# Side-chain replacements in a minibinder against a DUF4258 domain-containing protein

A binder for this site must accommodate both charge and hydrophobicity within a small area. The target, a DUF4258 domain-containing protein from Chitinophagaceae, presents helical arginines and a histidine beside strands that mix aliphatic, hydroxyl and charged side chains, with lysines and acids in the adjoining loops. The starting design, a 66-residue minibinder, meets this surface with its first and fourth helices.

Target sequence: MGKQKYTYLLAILVLAVLFWINRGQRGDAGSKAPAGAGSGGYESMIDRQGARLIFSKHARCRMGCRQIDEQEVREIIASGRINADKVEDSRKGISIPLEGVTRDGQRVRIVVAPKKNREMVLVTVIDLDTEWACECP

Starting binder sequence: QPVMSPQDREEMQDTFEALGNPGYREAIALIERRGARTKAEAEALLEEVEDEDIKDAIRWYIRNVL

The predicted pose of the binder on its target:
């Protein structure tokens, strides 16, 4: 009754935890970047150093109301994960979302539109955990 | 009651503005008017729309919100 029941329950819990861990890894790596596909192609469009990152007035307004500063934007561009499922790839252009966590634990999405000459326009910034009131035109 | 959250609406707007696609305006209006809250309902809108810009925005909604 006692120890055999706990052994079986422990095995189930371990399998469930491994499944959750594998889902996280697959969601982070596997679902976004099958070898030689999705985010790999979009990676070449991103300048991780952000040398020519353009902050529009609109994007700066979103940054202010969502409490995401320029240093945090640049950190997420430098090391953030491309969310290939949310890439908008159209004849008119491309927008690429980069996701990560800021120094103070804010989960964010930084959306950039690559342009010519390694320029990138900051499209918007999104707080993934908290909805902020944002009165931007 | 609104169908799209303010953040989702703003993300669609910002994305398609940056891409030069004004079809997101009509897409939002259609989603809200028809109450398209499921993938099946939004896919039905795709079958009714002919404008490719509007379709692109509805496809984005299906993919990113639903």
């Amino acid at each position: 009754m006692g120890k055999q029941k706990y052994t079986y329950l422990l095995a189930i819990l371990v399998l469930a935890v491994l499944f959750w861990i594998n889902r996280g890894q697959r969601g982070d790596a596997g679902s976004k970047a099958p070898a030689g596909a999705g985010s790999g192609g979009y990676e070449s469009m991103i300048d991780r150093q952000g040398a020519r990152l353009i902050f529009s007035k609109h994007a700066r307004c979103r940054m202010g109301c969502r409490q995401i500063d320029e240093q945090e934007v640049r950190e997420i561009i430098a090391s953030g994960r491309i969310n290939a499922d949310k890439v908008e790839d159209s004849r008119k252009g491309i927008s690429i979302p980069l996701e990560g966590v800021t120094r103070d634990g804010q989960r964010v999405r930084i959306v950039v539109a690559p342009k010519k000459n390694r320029e990138m326009v900051l499209v918007t910034v999104i707080d993934l955990d908290t909805e902020w009131a944002c009165e931007c035109p | 009651q609104p169908v799209m959250s303010p953040q989702d609406r703003e993300e669609m707007q910002d994305t398609f503005e940056a891409l030069g696609n004004p079809g997101y305006r009509e897409a939002i209006a259609l989603i809200e008017r028809r109450g398209a809250r499921t993938k099946a309902e939004a896919e039905a809108l795709l079958e009714e729309v002919e404008d490719e810009d509007i379709k692109d925005a509805i496809r984005w909604y299906i993919r990113n919100v639903l």

All structures and binding effects described here are computed, not measured. Each candidate carries one replacement in the binder and is compared with the running best, initially the starting design.

## E10L

The predicted effect of E10L on binding is negative. Binder E10, in helix 1, lies against target R62 and forms salt bridges with R62 and R66. Leucine cannot pair with either charge, which plausibly explains why the candidate has no reliable modelled pose.

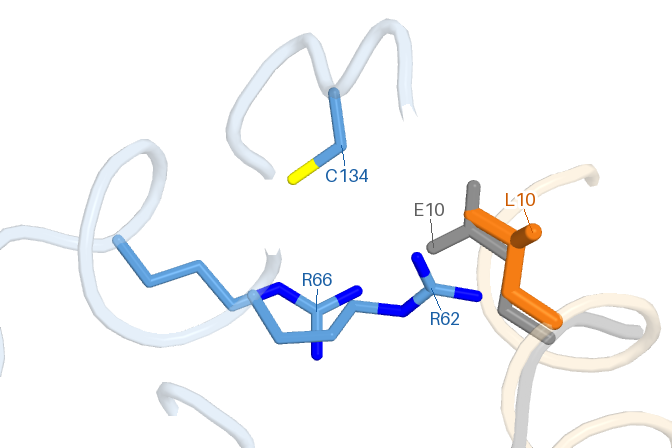
E10L near target R62, R66 and C134, with the old side chain in gray, the new one in orange and target residues in blue. In every panel, a dashed line is a polar contact in that particular model; the text counts only contacts that most of the models share.

## N21E

In terms of predicted binding, N21E is a step backward from the running best. Binder N21, in the loop after helix 1, only grazes target K92. An acid might seem to suit that lysine, but the complex can no longer be modelled with confidence.

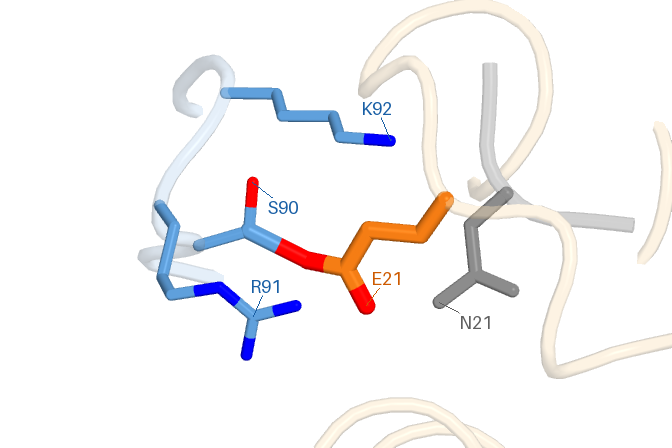
N21E with target S90, R91 and K92.

## N21V

Swapped into the running best, N21V is predicted to impair binding. Valine also leaves the pose uncertain, and the faint original contact with target K92 explains little. Since both an acidic and a nonpolar replacement fare poorly, asparagine may be supporting the shape of the binder's loop.

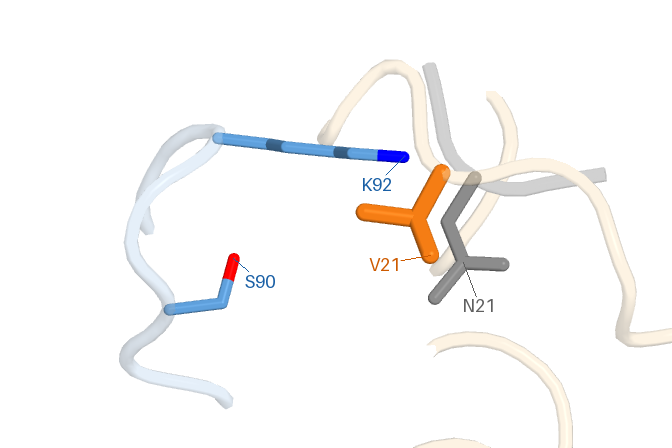
N21V laid onto the earlier design's pose, with target S90 and K92.

## D14E

D14E probably impairs binding, and by a large computed margin. Binder D14, in helix 1, hydrogen-bonds to target H58 and T124, rests against T124 and forms a salt bridge with R62. Glutamate keeps the charge but yields no dependable pose, suggesting that one extra methylene pushes the carboxylate out of register with these partners.

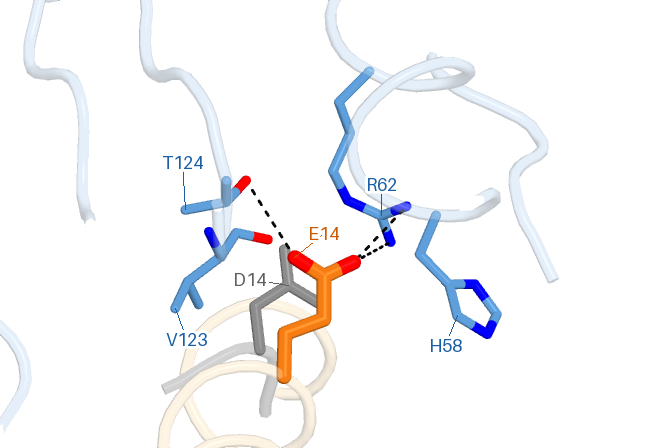
D14E with target H58, R62, V123 and T124.

## Q7E

The computed effect of Q7E on binding is negative. Binder Q7, early in helix 1, sits against target E131. Turning its amide into a carboxylate may introduce repulsion, although the new pose is too uncertain to confirm this.

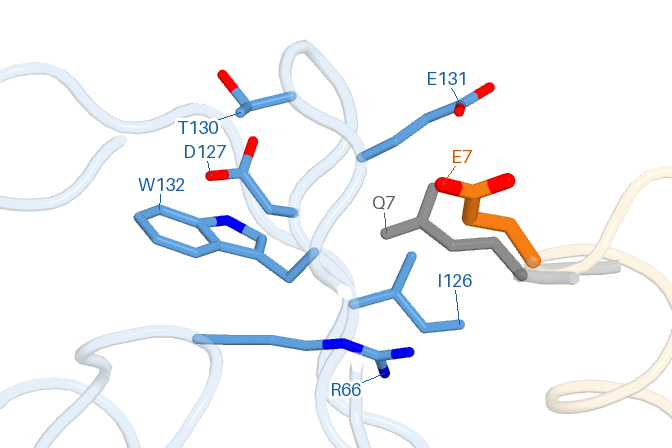
Q7E with target R66, I126, D127 and E131.

## L19I

For modelled binding, L19I is a step backward. Binder L19, at the end of helix 1, nestles against target E88, G93 and I94. Isoleucine keeps G93 and I94 but loses E88, and the hydrogen bond from binder N64 to target K86 also disappears. Branching nearer the backbone appears to fit this surface less well.

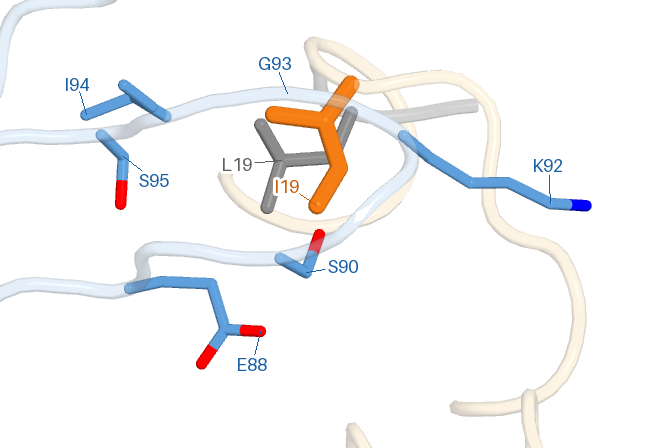
L19I with target E88, G93 and I94.

## P6R

Introduced into the running best, P6R is predicted to boost binding. Binder P6, in helix 1, has no persistent target partner, whereas arginine forms a salt bridge with target E135. Elsewhere, binder D14 settles against target H58, and the backbone of binder G20 hydrogen-bonds to target K92. The gain could come from the new charge pair or from removing proline's backbone constraint. P6R is carried forward.

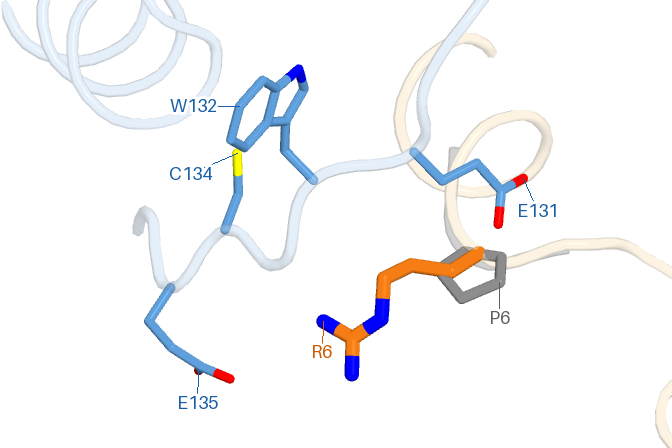
P6R with target E131, W132, C134 and E135.

## D14E in the P6R background

D14E probably impairs binding here too, again by a large predicted margin. The aspartate now lies against both target H58 and T124, while retaining its hydrogen bonds and its salt bridge to R62. Glutamate once more gives no credible pose, reinforcing the inference that reach matters as well as charge.

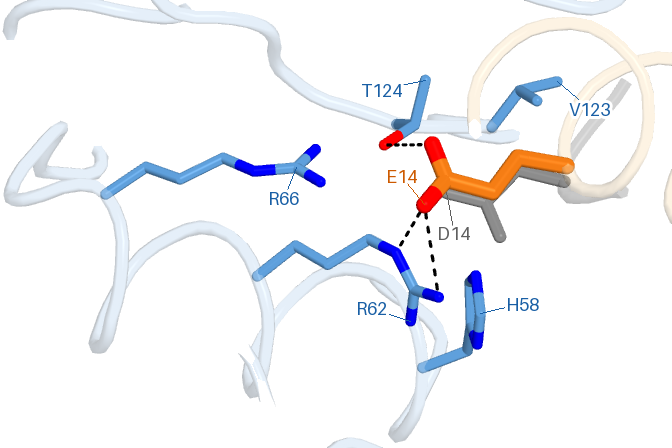
D14E with target H58, R62, R66 and T124.

## L19E

The predicted effect of L19E on binding is strongly negative. It puts a carboxylate where leucine covers target E88, G93 and I94, and the binder can no longer be placed reliably. Loss of nonpolar contact, possibly compounded by repulsion from E88, is a likely cause.

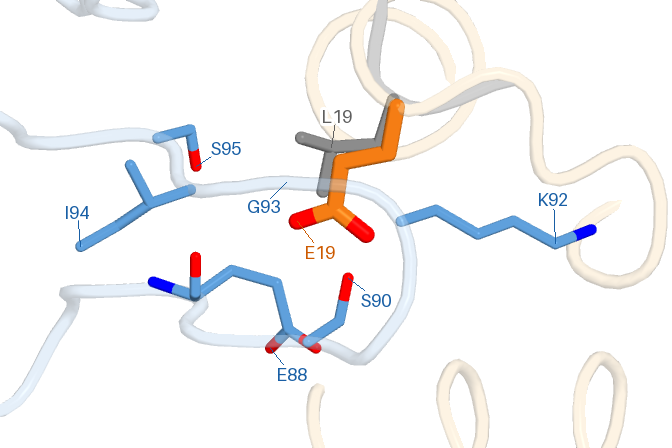
L19E laid onto the earlier design's pose, with target E88, G93 and I94.

## N21E in the P6R background

In terms of computed binding, N21E is a large step backward from the running best. Where asparagine brushes target K92, glutamate hydrogen-bonds to target S90, and the salt bridge between binder D53 and K92 is lost. The new bond apparently cannot offset a disturbance around the loop, consistent with a structural role for asparagine.

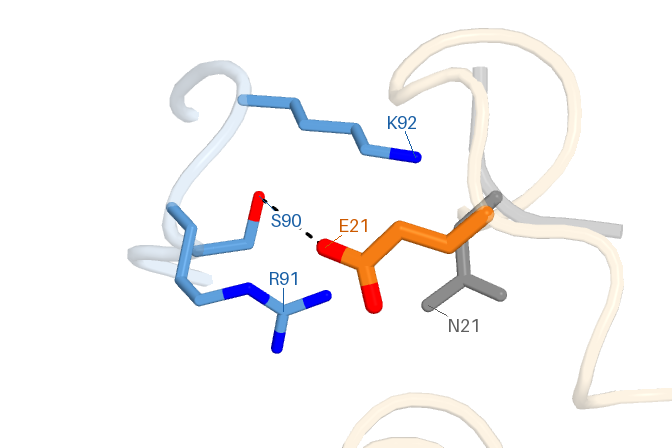
N21E with target S90, R91 and K92.

## T15I

Swapped into the running best, T15I boosts predicted binding. Binder T15, in helix 1, contacts target E88; isoleucine keeps that contact and also reaches target V111. Exchanging a hydroxyl for an ethyl group likely suits this aliphatic patch of the strands. The running best now carries P6R+T15I.

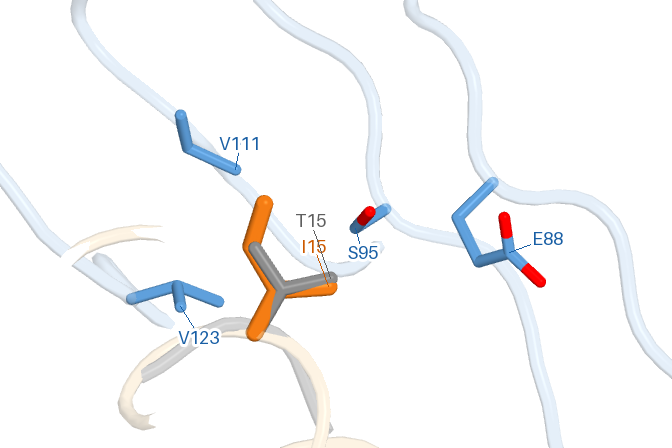
T15I with target E88, S95, V111 and V123.

## R33A

R33A probably makes no difference to modelled binding. Binder position 33 lies in helix 2, and neither arginine nor alanine engages the target, which fits the neutral result. R33 is retained.

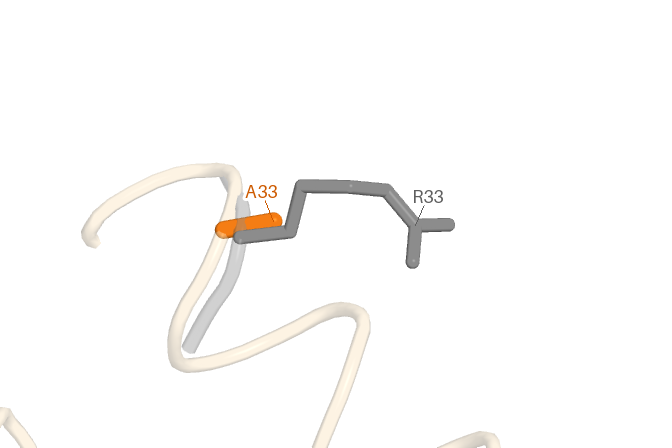
R33A, with no target residue close enough to be drawn.

## Q13R

The predicted effect of Q13R on binding is neutral. Binder Q13, in helix 1, makes no lasting target contact. Arginine hydrogen-bonds to the backbone of target C136 and P137 but also brings its positive charge near target R62. These effects may cancel, and Q13 stays.

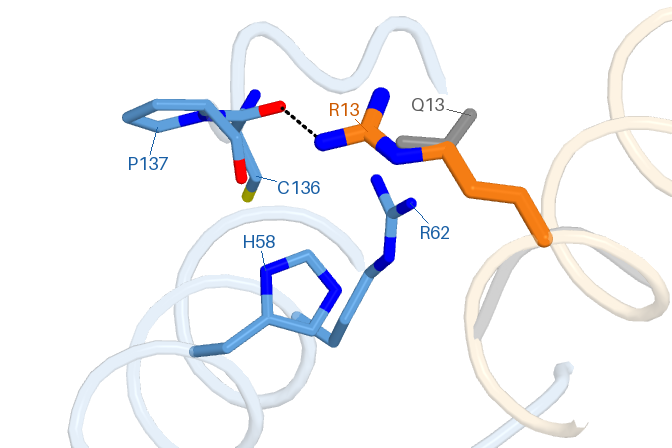
Q13R with target H58, R62, C136 and P137.

## P22D

For predicted binding, P22D is neither a gain nor a loss. Binder P22, at the start of helix 2, skims target K92. Aspartate forms no stable contact with that lysine, so little seems to be given up or acquired. The replacement is not kept.

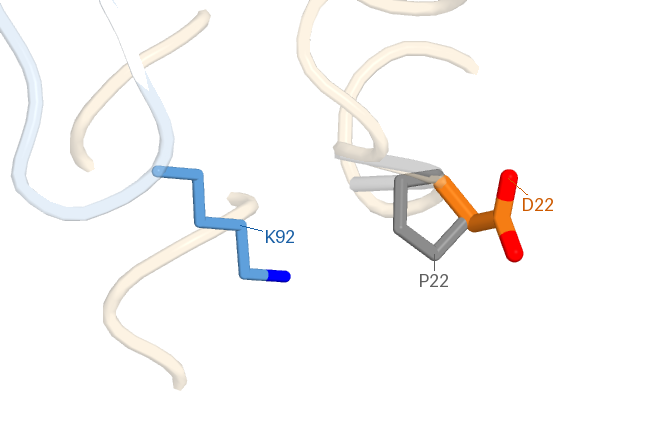
P22D with target K92.

## N64A

Placed in the running best, N64A is expected to boost binding. Binder N64, in helix 4, lies against target K86 and hydrogen-bonds to it through both backbone and side chain. Alanine gives up only the side-chain bond. Binder W60 gains a hydrogen bond to the K86 backbone, while binder I15 and W60 lose contact with target E88. The smaller, helix-favoring residue may let helix 4 sit more comfortably against the target loop. The running best becomes P6R+T15I+N64A.

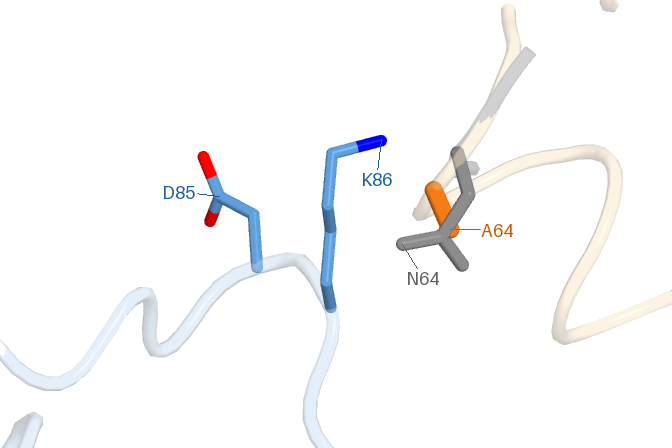
N64A with target D85 and K86.

## F16H

F16H probably leaves binding unchanged in the model. Binder F16, in helix 1, rests against target E88, and histidine does the same while adding a hydrogen bond. Binder I15 and W60 regain contact with E88, and binder D56 no longer crowds its negative charge. These apparent benefits bring no net gain, perhaps because polar groups are costly to strip of water. F16 stays.

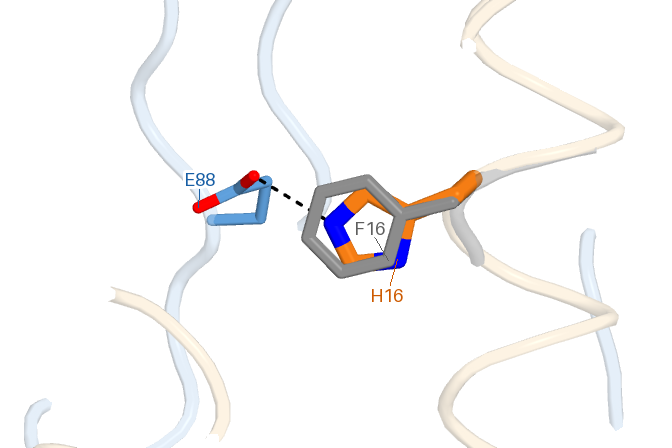
F16H with target E88.

## R6V

The computed effect of R6V on binding is neutral. In the running best, binder R6 no longer shows its salt bridge to target E135 and only grazes E131, as does valine. Arginine's charge thus seems dispensable at this stage, and the earlier gain may owe more to removing proline. R6 is retained.

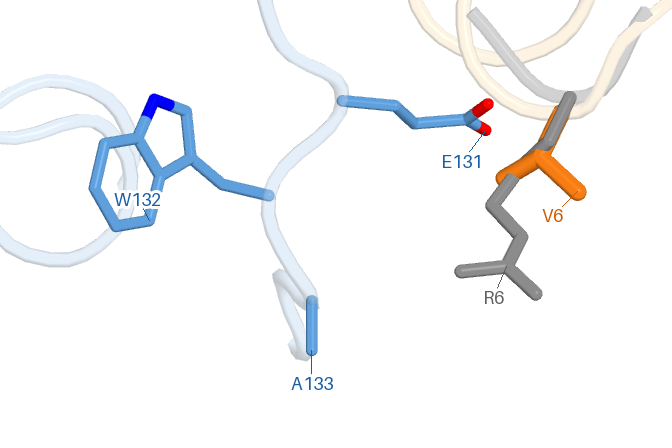
R6V with target E131, W132 and A133.

## L19F

In terms of predicted binding, L19F is a step backward from the running best. The ring keeps leucine's contacts with target E88, G93 and I94 and extends to K92 and S95. Binder E11 gains a salt bridge with target K86, binder I15 and W60 return to E88, and binder D56 no longer approaches that acid. However, the hydrogen bonds from binder G20 to target K92 and from W60 to the K86 backbone are lost. The bulkier side chain seems to enlarge its own footprint at the expense of the surrounding fit.

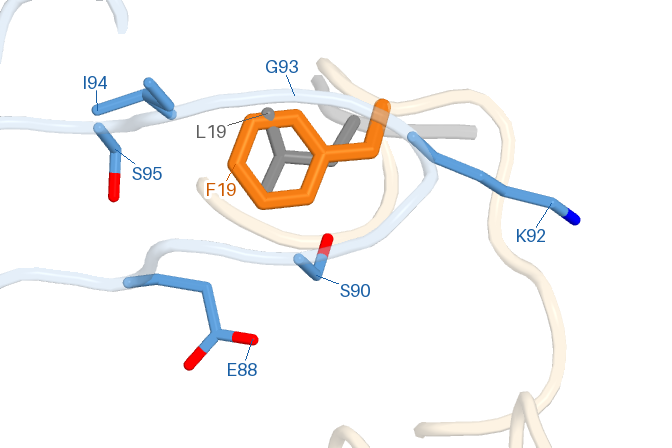
L19F with target E88, K92, G93, I94 and S95.

## L19Q

Swapped into the running best, L19Q is predicted to impair binding. Glutamine trades leucine's packing for hydrogen bonds to target S90 and the G93 backbone. Binder I15 regains target E88, but binder W60 loses its bond to the target K86 backbone. Taken with isoleucine, glutamate and phenylalanine, this suggests that the position needs both leucine's nonpolar character and its shape.

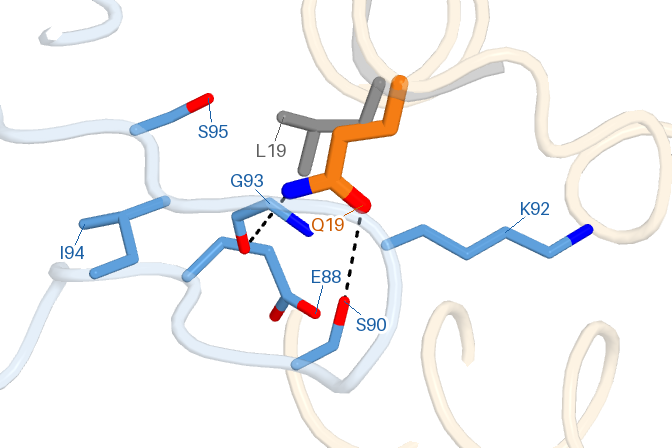
L19Q with target E88, S90, G93 and I94.

## The final design

The best design overall is P6R+T15I+N64A. Its predicted binding is far better than that of the starting design, and its interface is modelled with confidence.

Final binder sequence: QPVMSRQDREEMQDIFEALGNPGYREAIALIERRGARTKAEAEALLEEVEDEDIKDAIRWYIRAVL

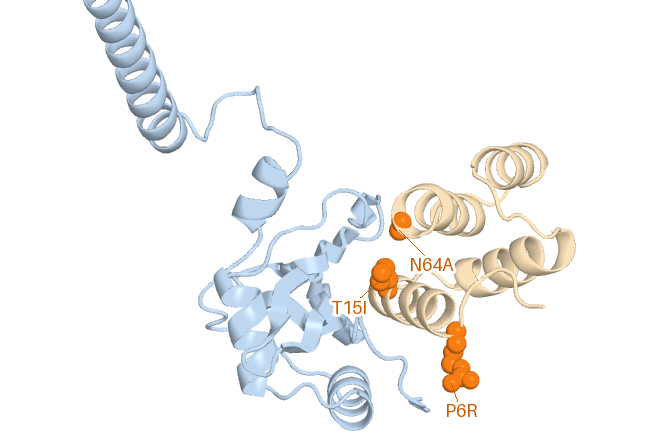
The final complex, with the target in pale blue, the binder in pale orange and the side chains that differ from the start as orange spheres.

## What this target wants from a binder

The predictions favor an acidic face on helix 1. Binder E10 pairs with target R62 and R66, binder E11 pairs with R109, and binder D14 engages H58, R62 and T124. Position 14 appears especially strict, calling for the short reach of aspartate. Nearby, neutral Q7 is preferred to glutamate; in the final model it lies against target I126 and hydrogen-bonds to the D127 backbone.

Further along the helix, the predictions favor closely fitted nonpolar side chains: binder I15 against target V111, A18 against V123, and L19 against E88, G93 and I94. Position 16 accepts phenylalanine or histidine beside target E88. In the following loop, the binder G20 backbone bonds to target K92, and asparagine is preferred at position 21 despite its minimal contact.

On helix 4, binder D53 pairs with target K92 and binder R63 with E88, while W60 and A64 hydrogen-bond to target K86. Alanine is favored over asparagine at position 64. Of these helix 4 positions, only 64 is tested by replacement, so the others' roles, like those of E11 and A18, rest on modelled contacts alone.

The predictions argue against removing the charge at binder position 10, lengthening the acid at 14, adding an acid at 7, 19 or 21, placing valine at 21, and changing the shape or polarity of L19. Position 6 does better with arginine than with proline, and valine serves about as well as arginine. Positions 13, 22 and 33 tolerate the replacements tried. Added hydrogen bonds or a wider footprint do not by themselves improve predicted binding; the models favor side chains that fit while preserving the interactions around them.